Client: The target is the endoribonuclease YbeY from an Omnitrophica bacterium: MKIEITNRQKIKRVNLKQLRRYLTKTARLLSISGKKISLLLCDNKLITDLNQRYFKKARPTDVIAFNLSDCFDPDYLGEVVVSVEEAVKVSGQLDLPWQEELLLYCVHGVLHLLGYDDRSKIKRAAMEKKQLQIMRVIK

The starting minibinder is: MNSLSLEQLVKTLIALYLLLQELNDEELSPEKEIFKNLLKKNSSGDDPFDFDPDKASKKDQKQYQKLFRKFKKRYRKVIRRQQ

In silico complex, binder last:
């Protein structure tokens, strides 16, 4: 999978090569190795503004996925926006590595681009199970 | 192929606009101005980003489609340059 990463945050030094390796493994597991995505690493300011305008919720969130596929770029699935700031905050509360939390947000965003849905309890549980399966294999 | 509802198309277009602003991209200034005026025309209140699909004419819908293609193409070009 081709992963175009834009880093627009200074909260942590993210190992972009490692992140690309993990997401390439994710793509193999999901049978999307021939697809393209873009990934934006940001802070809570940007992701809150996007969350407000897209979902009408004025609060930080961890990840937003935008389906941008069309017939003129058929291999491009879309954009995943993740907050490194939120990953650090949540991982600190759980006493876990922030790099793992960030990777989980990226995997979650990819599943959303593939049409996974977390609007109901049943769908949310299925998506979480899929995320954990992927995380266990790619690490 | 492009099966987005008008509401979804405009929401995604708002996201592309905000992403371009985050990247300090100065291209498409006339298109950005057209987009802001169109949103103001089609908003239901004081927030121009509170899009009301019932206010959008068929002509407005075609304008949103053109802007979406231009903003997406520009955004993709900007992020490719940063690789």
């Amino acid at each position: 999978m081709k992963i175009e990463i834009t880093n627009r945050q200074k909260i942590k030094r993210v190992n972009l090569k490692q992140l690309r390796r993990y997401l390439t493994k994710t793509a193999r597991l999901l049978s999307i190795s021939g697809k393209k995505i873009s990934l934006l690493l940001c802070d809570n300011k940007l992701i809150t503004d996007l969350n407000q305008r897209y979902f009408k919720k004025a609060r930080p969130t961890d990840v937003i996925a935008f389906n941008l596929s069309d017939c003129f770029d058929p291999d491009y699935l879309g954009e995943v926006v993740v907050s490194v700031e939120e990953a650090v905050k949540v991982s600190g509360q759980l006493d876990l590595p922030w790099q793992e939390e960030l990777l989980l947000y990226c995997v979650h965003g990819v599943l959303h681009l593939l049409g996974y849905d977390d609007r109901s309890k049943i769908k949310r549980a299925a998506m979480e199970k899929k995320q954990l399966q992927i995380m266990r294999v790619i690490k | 192929m492009n099966s987005l509802s008008l509401e979804q198309l405009v929401k995604t277009l708002i996201a592309l606009y905000l992403l371009l602003q985050e990247l300090n991209d100065e291209e498409l200034s006339p298109e950005k101005e057209i987009f802001k005026n169109l949103l103001k025309k089609n908003s239901s209140g004081d927030d121009p980003f509170d899009f009301d699909p019932d206010k959008a004419s068929k002509k407005d819908q075609k304008q949103y489609q053109k802007l979406f293609r231009k903003f997406k193409k520009r955004y993709r070009k900007v992020i490719r340059r940063q690789q």

Consultant: All structures and outcomes here are computed predictions, untested by experiment.

Client: What do the binder mutations L16→Q and E22→F do?

Consultant: Computed binding goes down. In the binder's first helix, L16 rests against target L68, and E22 forms a salt bridge with target R8. The variant has no reliable pose, so either lost greasiness or lost charge could be responsible.

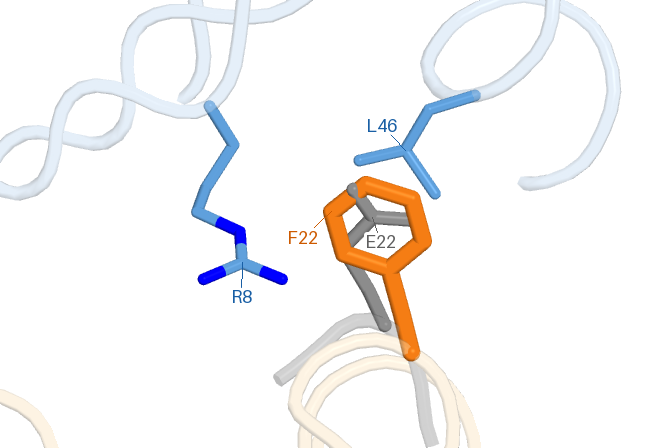
E22→F near target R8 and L46, with the old side chain gray, the new one orange and target residues blue. These views use one predicted model apiece and draw its polar contacts as dashes; the text follows the consensus of the predictions, so the two can differ.

Client: And R76→F with Q82→T, in the third helix?

Consultant: This is predicted to bind worse. R76 pairs with target E4 and D73, while Q82 only grazes target T6. No clear pose emerges, but phenylalanine cannot replace those salt bridges.

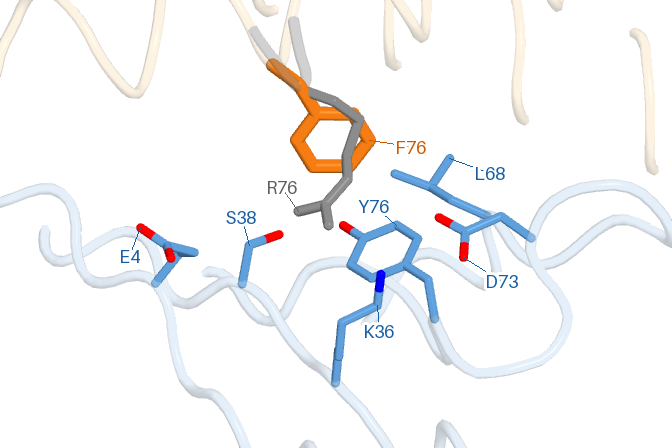
R76→F near target E4, D73 and Y76.

Client: What about D47→E and D50→K, in the loop?

Consultant: They are expected to hurt badly, and placement becomes uncertain. D47 brushes target R53, and D50 pairs with target K56. Lysine could turn that attraction into repulsion.

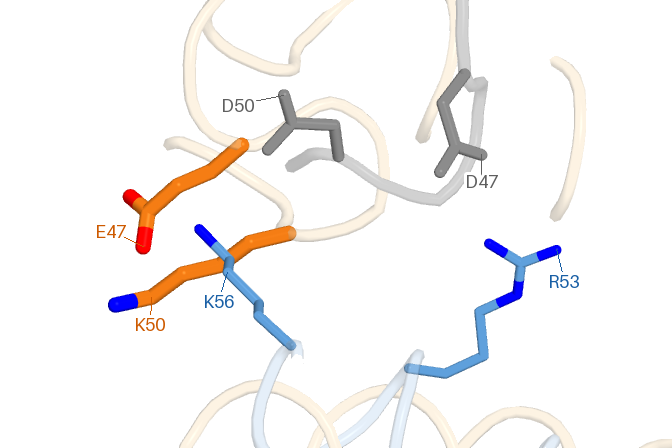
D47→E and D50→K overlaid on the starting pose, near target R53 and K56.

Client: How do I14→Y and L18→I fare?

Consultant: They underperform in silico. In the first helix, Y14 reaches target Y54, and I18 keeps leucine's contacts with target L50 and R53. Elsewhere, D50 loses its salt bridge, and binder F68 and K72 stop packing against target L68, which may outweigh the gain.

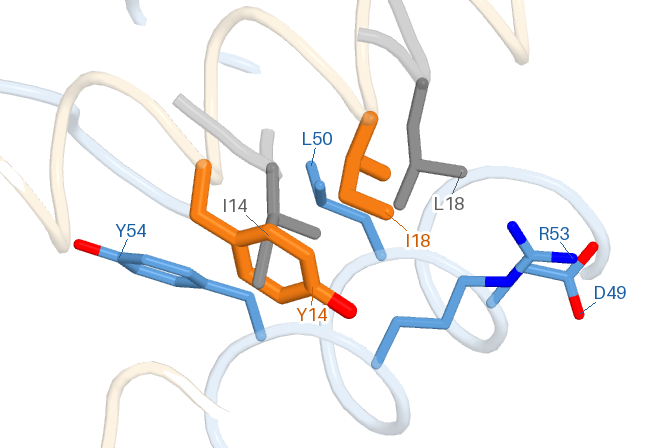
I14→Y and L18→I near target L50, R53 and Y54.

Client: Suppose we combine L16→R and K72→A?

Consultant: The model finds binding far less likely and settles on no pose. Both original residues touch target L68, and K72, in the third helix, also pairs with target D70. Disturbing both probably undermines that patch.

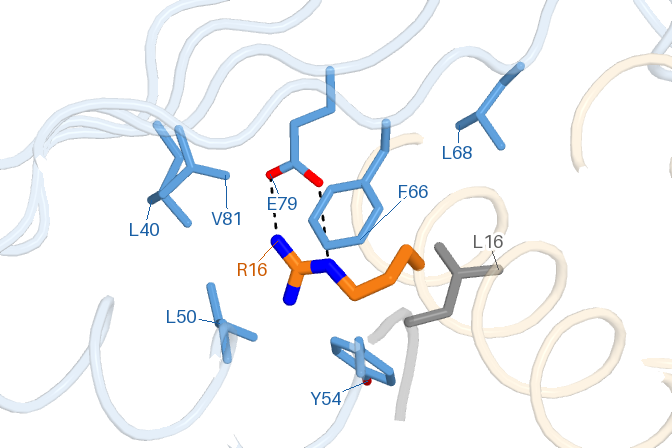
L16→R near target F66 and L68.

Client: What happens with M1→K and L19→R?

Consultant: Computed binding drops sharply, with no dependable pose. M1 has no steady contact, but L19, in the first helix, lies at the edge of target L40, L50, E79 and V81. That mostly nonpolar pocket may reject arginine.

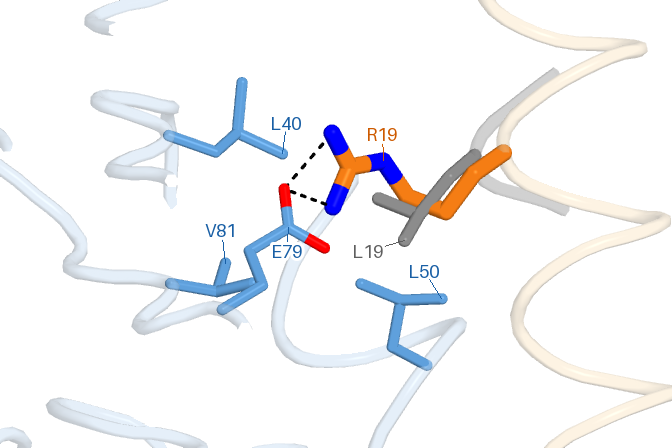
L19→R near target L40, L50, E79 and V81.

Client: And K11→R with F49→Y?

Consultant: This is predicted to bind better, and it becomes the template, the design that subsequent variants start from. R11, in the first helix, keeps the contact with target Y54 and adds one with target K56, despite their like charges. Loop residue Y49 lies against target R53, as phenylalanine does. The extra packing may help, but neither mutation is isolated.

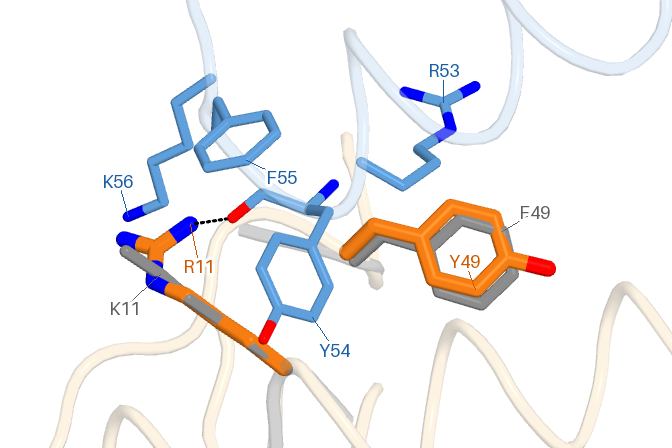
K11→R and F49→Y near target R53, Y54 and K56.

Client: What about D47→E with R76→H?

Consultant: The pair underperforms heavily in silico, with no convincing pose. In this template, D47 pairs with target R53 and R76 with target E4. Glutamate keeps the charge but lengthens the reach, while histidine is short and mostly neutral, so either bridge could suffer.

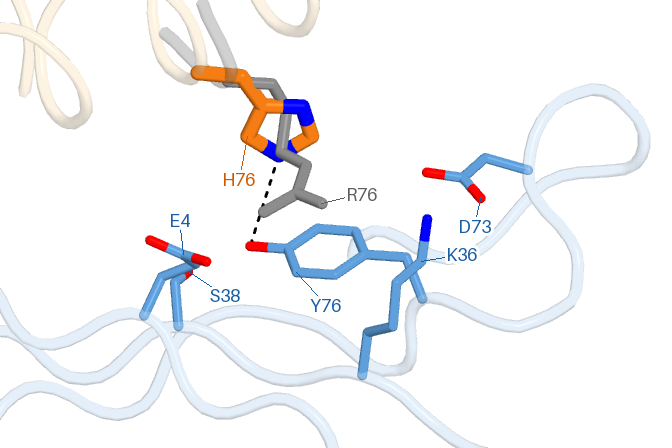
R76→H near target E4, D73 and Y76.

Client: How about A15→L and D50→R?

Consultant: Predicted binding falls steeply, and the pose is unresolved. A15, in the first helix, sits against target F66, where leucine may not fit. Arginine would also replace D50's salt bridge to target K56 with a like charge.

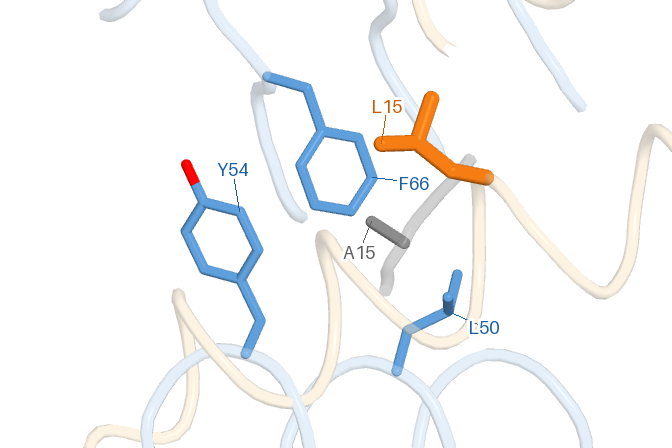
A15→L overlaid on the template's pose, near target L50, Y54 and F66.

Client: What do E22→I and D47→N do?

Consultant: They are expected to hurt. I22 lies against target L46 and L50, and N47 against target K56, but the salt bridges to target R8 and R53 disappear. The binder shifts, and its Q8 loses a hydrogen bond to target Y54. The new packing apparently does not compensate.

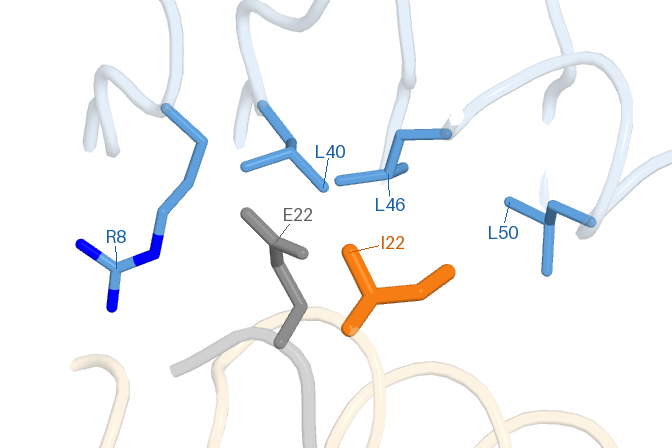
E22→I near target R8, L46 and L50.

Client: And F51→Y with R76→W?

Consultant: Binding is much less likely, by the model, and no pose is trustworthy. Loop residue F51 has no steady target contact, which casts suspicion on R76. Tryptophan offers bulk but no charge for target E4.

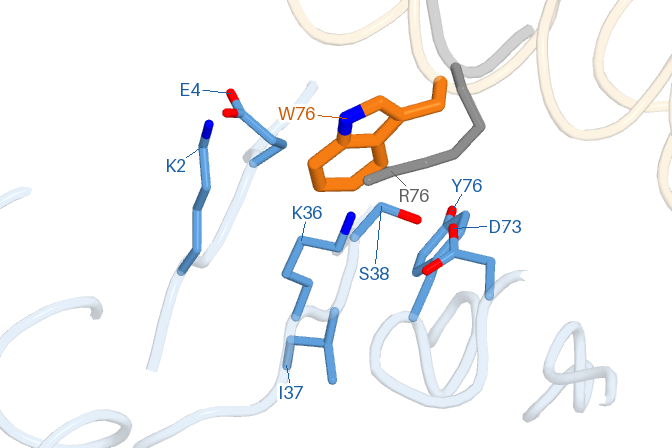
R76→W near target E4, D73 and Y76.

Client: What about L19→M and Q83→Y?

Consultant: This is predicted to bind far worse, without a definite pose. L19 touches target L50, and the terminal Q83 hydrogen-bonds to target R20 and the backbone of target I5. Tyrosine probably cannot reproduce that amide's bonds, though methionine may contribute too.

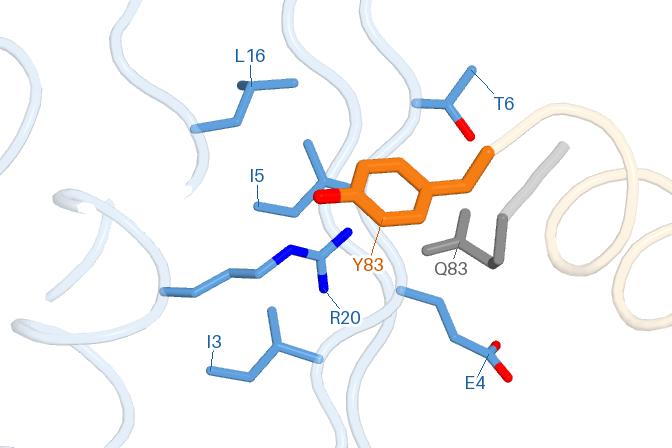
Q83→Y overlaid on the template's pose, near target E4, I5 and R20.

Client: How do T12→K and R80→A fare?

Consultant: Computed binding goes up greatly, making this the template. In the first helix, T12 only skims target Y54 and L68, whereas K12 hydrogen-bonds to target N67, including its backbone, and lies along target L68. In the third helix, A80 gives up a salt bridge to target E4 but removes a positive charge near target K36. Binder R11, I14 and L18 also gain contacts with target Y54, although Q8 loses its bond there. Either mutation could drive the gain.

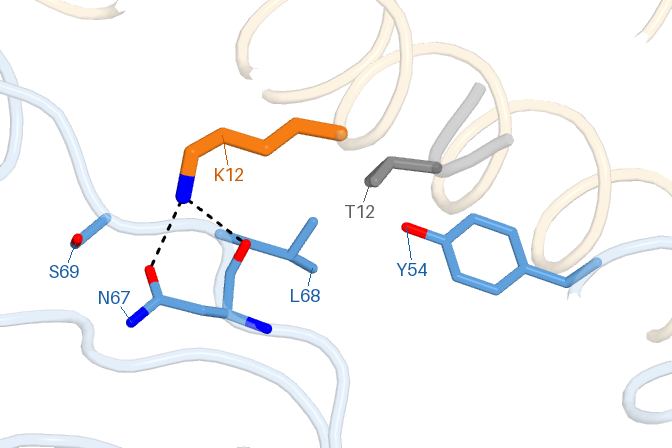
T12→K near target Y54, N67 and L68.

Client: Next, what about A15→F and S29→K?

Consultant: They underperform by a wide margin in silico. A15 nestles against target Y54 and F66, while F15 extends to target L50, E79 and V81. The hydrogen bonds from R11 to target Y54 and K12 to target N67 disappear. Position 29, in the second helix, makes no steady contact either way, so the ring is the likelier cause.

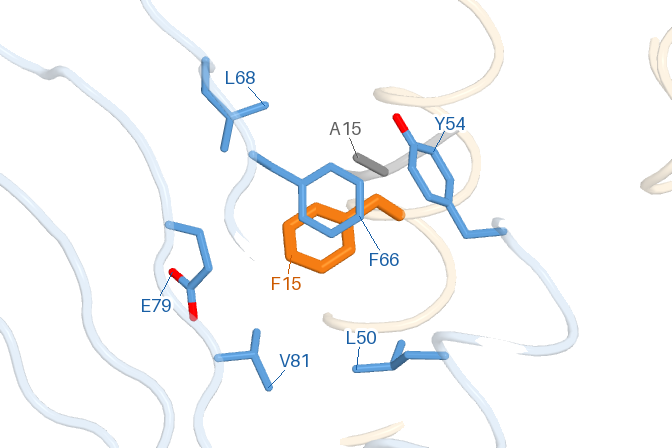
A15→F near target L50, F66, E79 and V81.

Client: And A15→F with L18→D?

Consultant: Computed binding goes far down. F15 reaches target E79 and V81, and the same two hydrogen bonds vanish. D18 gains a salt bridge with target R53 but gives up leucine's contact with target Y54.

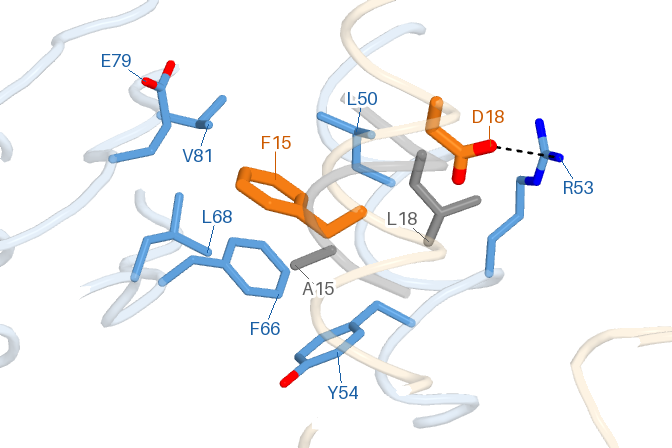
A15→F and L18→D near target R53, Y54 and F66.

Client: What if A15→F comes with I14→L?

Consultant: The model rates binding much less likely. L14 touches target Y54 as isoleucine does, and F15 adds target I64 and E79. Binder L19 loses target F66, and Q82 loses target T6, though these changes hardly explain so large a drop.

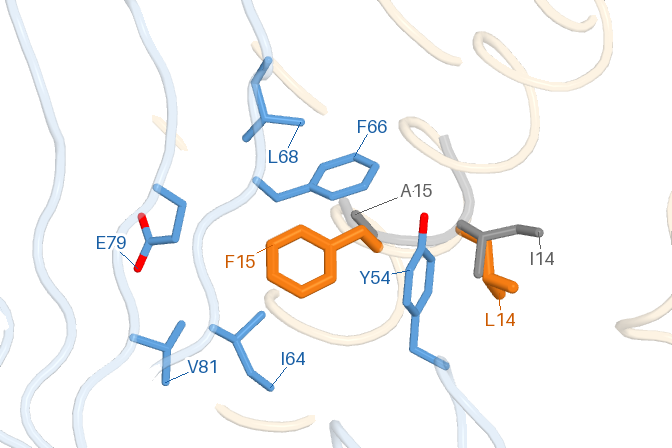
A15→F and I14→L near target Y54, I64 and F66.

Client: And L13→T with A15→F?

Consultant: This is expected to hurt severely. Position 13 has no steady contact before or after. F15 trades target Y54 for target E79 and V81, and R11 and K12 lose those hydrogen bonds again. With every partner tried, the ring seems to disturb how the helix sits.

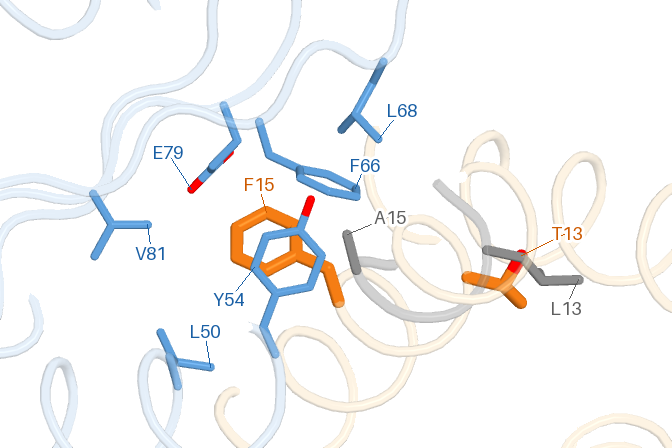
A15→F and L13→T, with target F66, E79 and V81.

Client: What about I14→L with L18→D?

Consultant: It is predicted to bind much worse, with no credible pose. I14 and L18 both cover target Y54. Reshaping one and charging the other probably weakens that nonpolar cover.

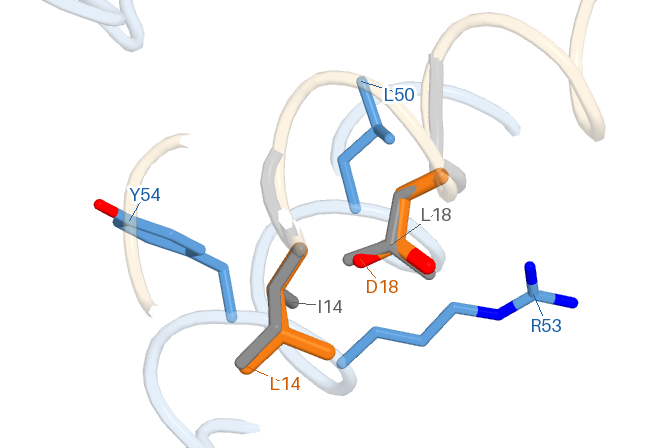
I14→L and L18→D near target L50, R53 and Y54.

Client: Which design comes out best, and what does this target want?

Consultant: The best carries K11→R, T12→K, F49→Y and R80→A. It is predicted to bind far better than the start, with a confidently modelled interface: MNSLSLEQLVRKLIALYLLLQELNDEELSPEKEIFKNLLKKNSSGDDPYDFDPDKASKKDQKQYQKLFRKFKKRYRKVIARQQ

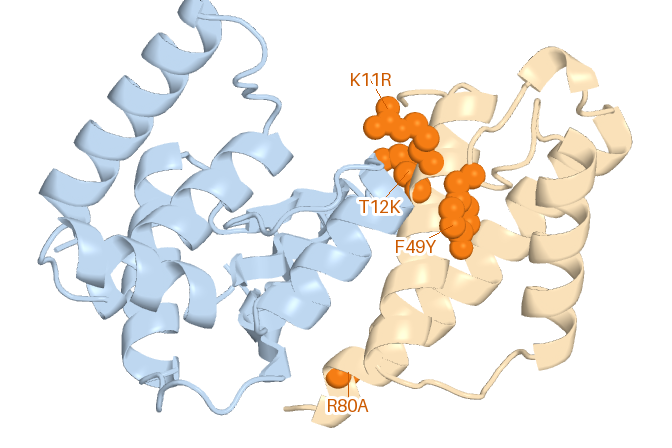
The final complex, with the target pale blue, the binder pale orange and the changed side chains as orange spheres.

In the binder's first helix, the predictions favor a small residue at 15 and nonpolar ones at 14, 16, 18 and 19, against target Y54, F66 and L68. They also favor long side chains at 11 and 12, with hydrogen bonds to target Y54 and N67. E22 stays, but its salt bridge to target R8 looks dispensable: the best design lacks it, and several poorer variants regain it.

In the loop, they favor aspartates at 47 and 50 and an aromatic residue at 49, near target R53 and K56. In the third helix, K72 and R76 supply positive charges for target D70, E4 and D73, Y75 hydrogen-bonds to target E79, and Q83 bonds to target I5 and R20. Position 80 can do without its charge.

The predictions argue against bulk at 15, charge at 16, 18 or 19, positive residues at 50, and aromatic replacements for R76 or Q83. Because every mutation comes paired with another, each of these preferences remains an inference.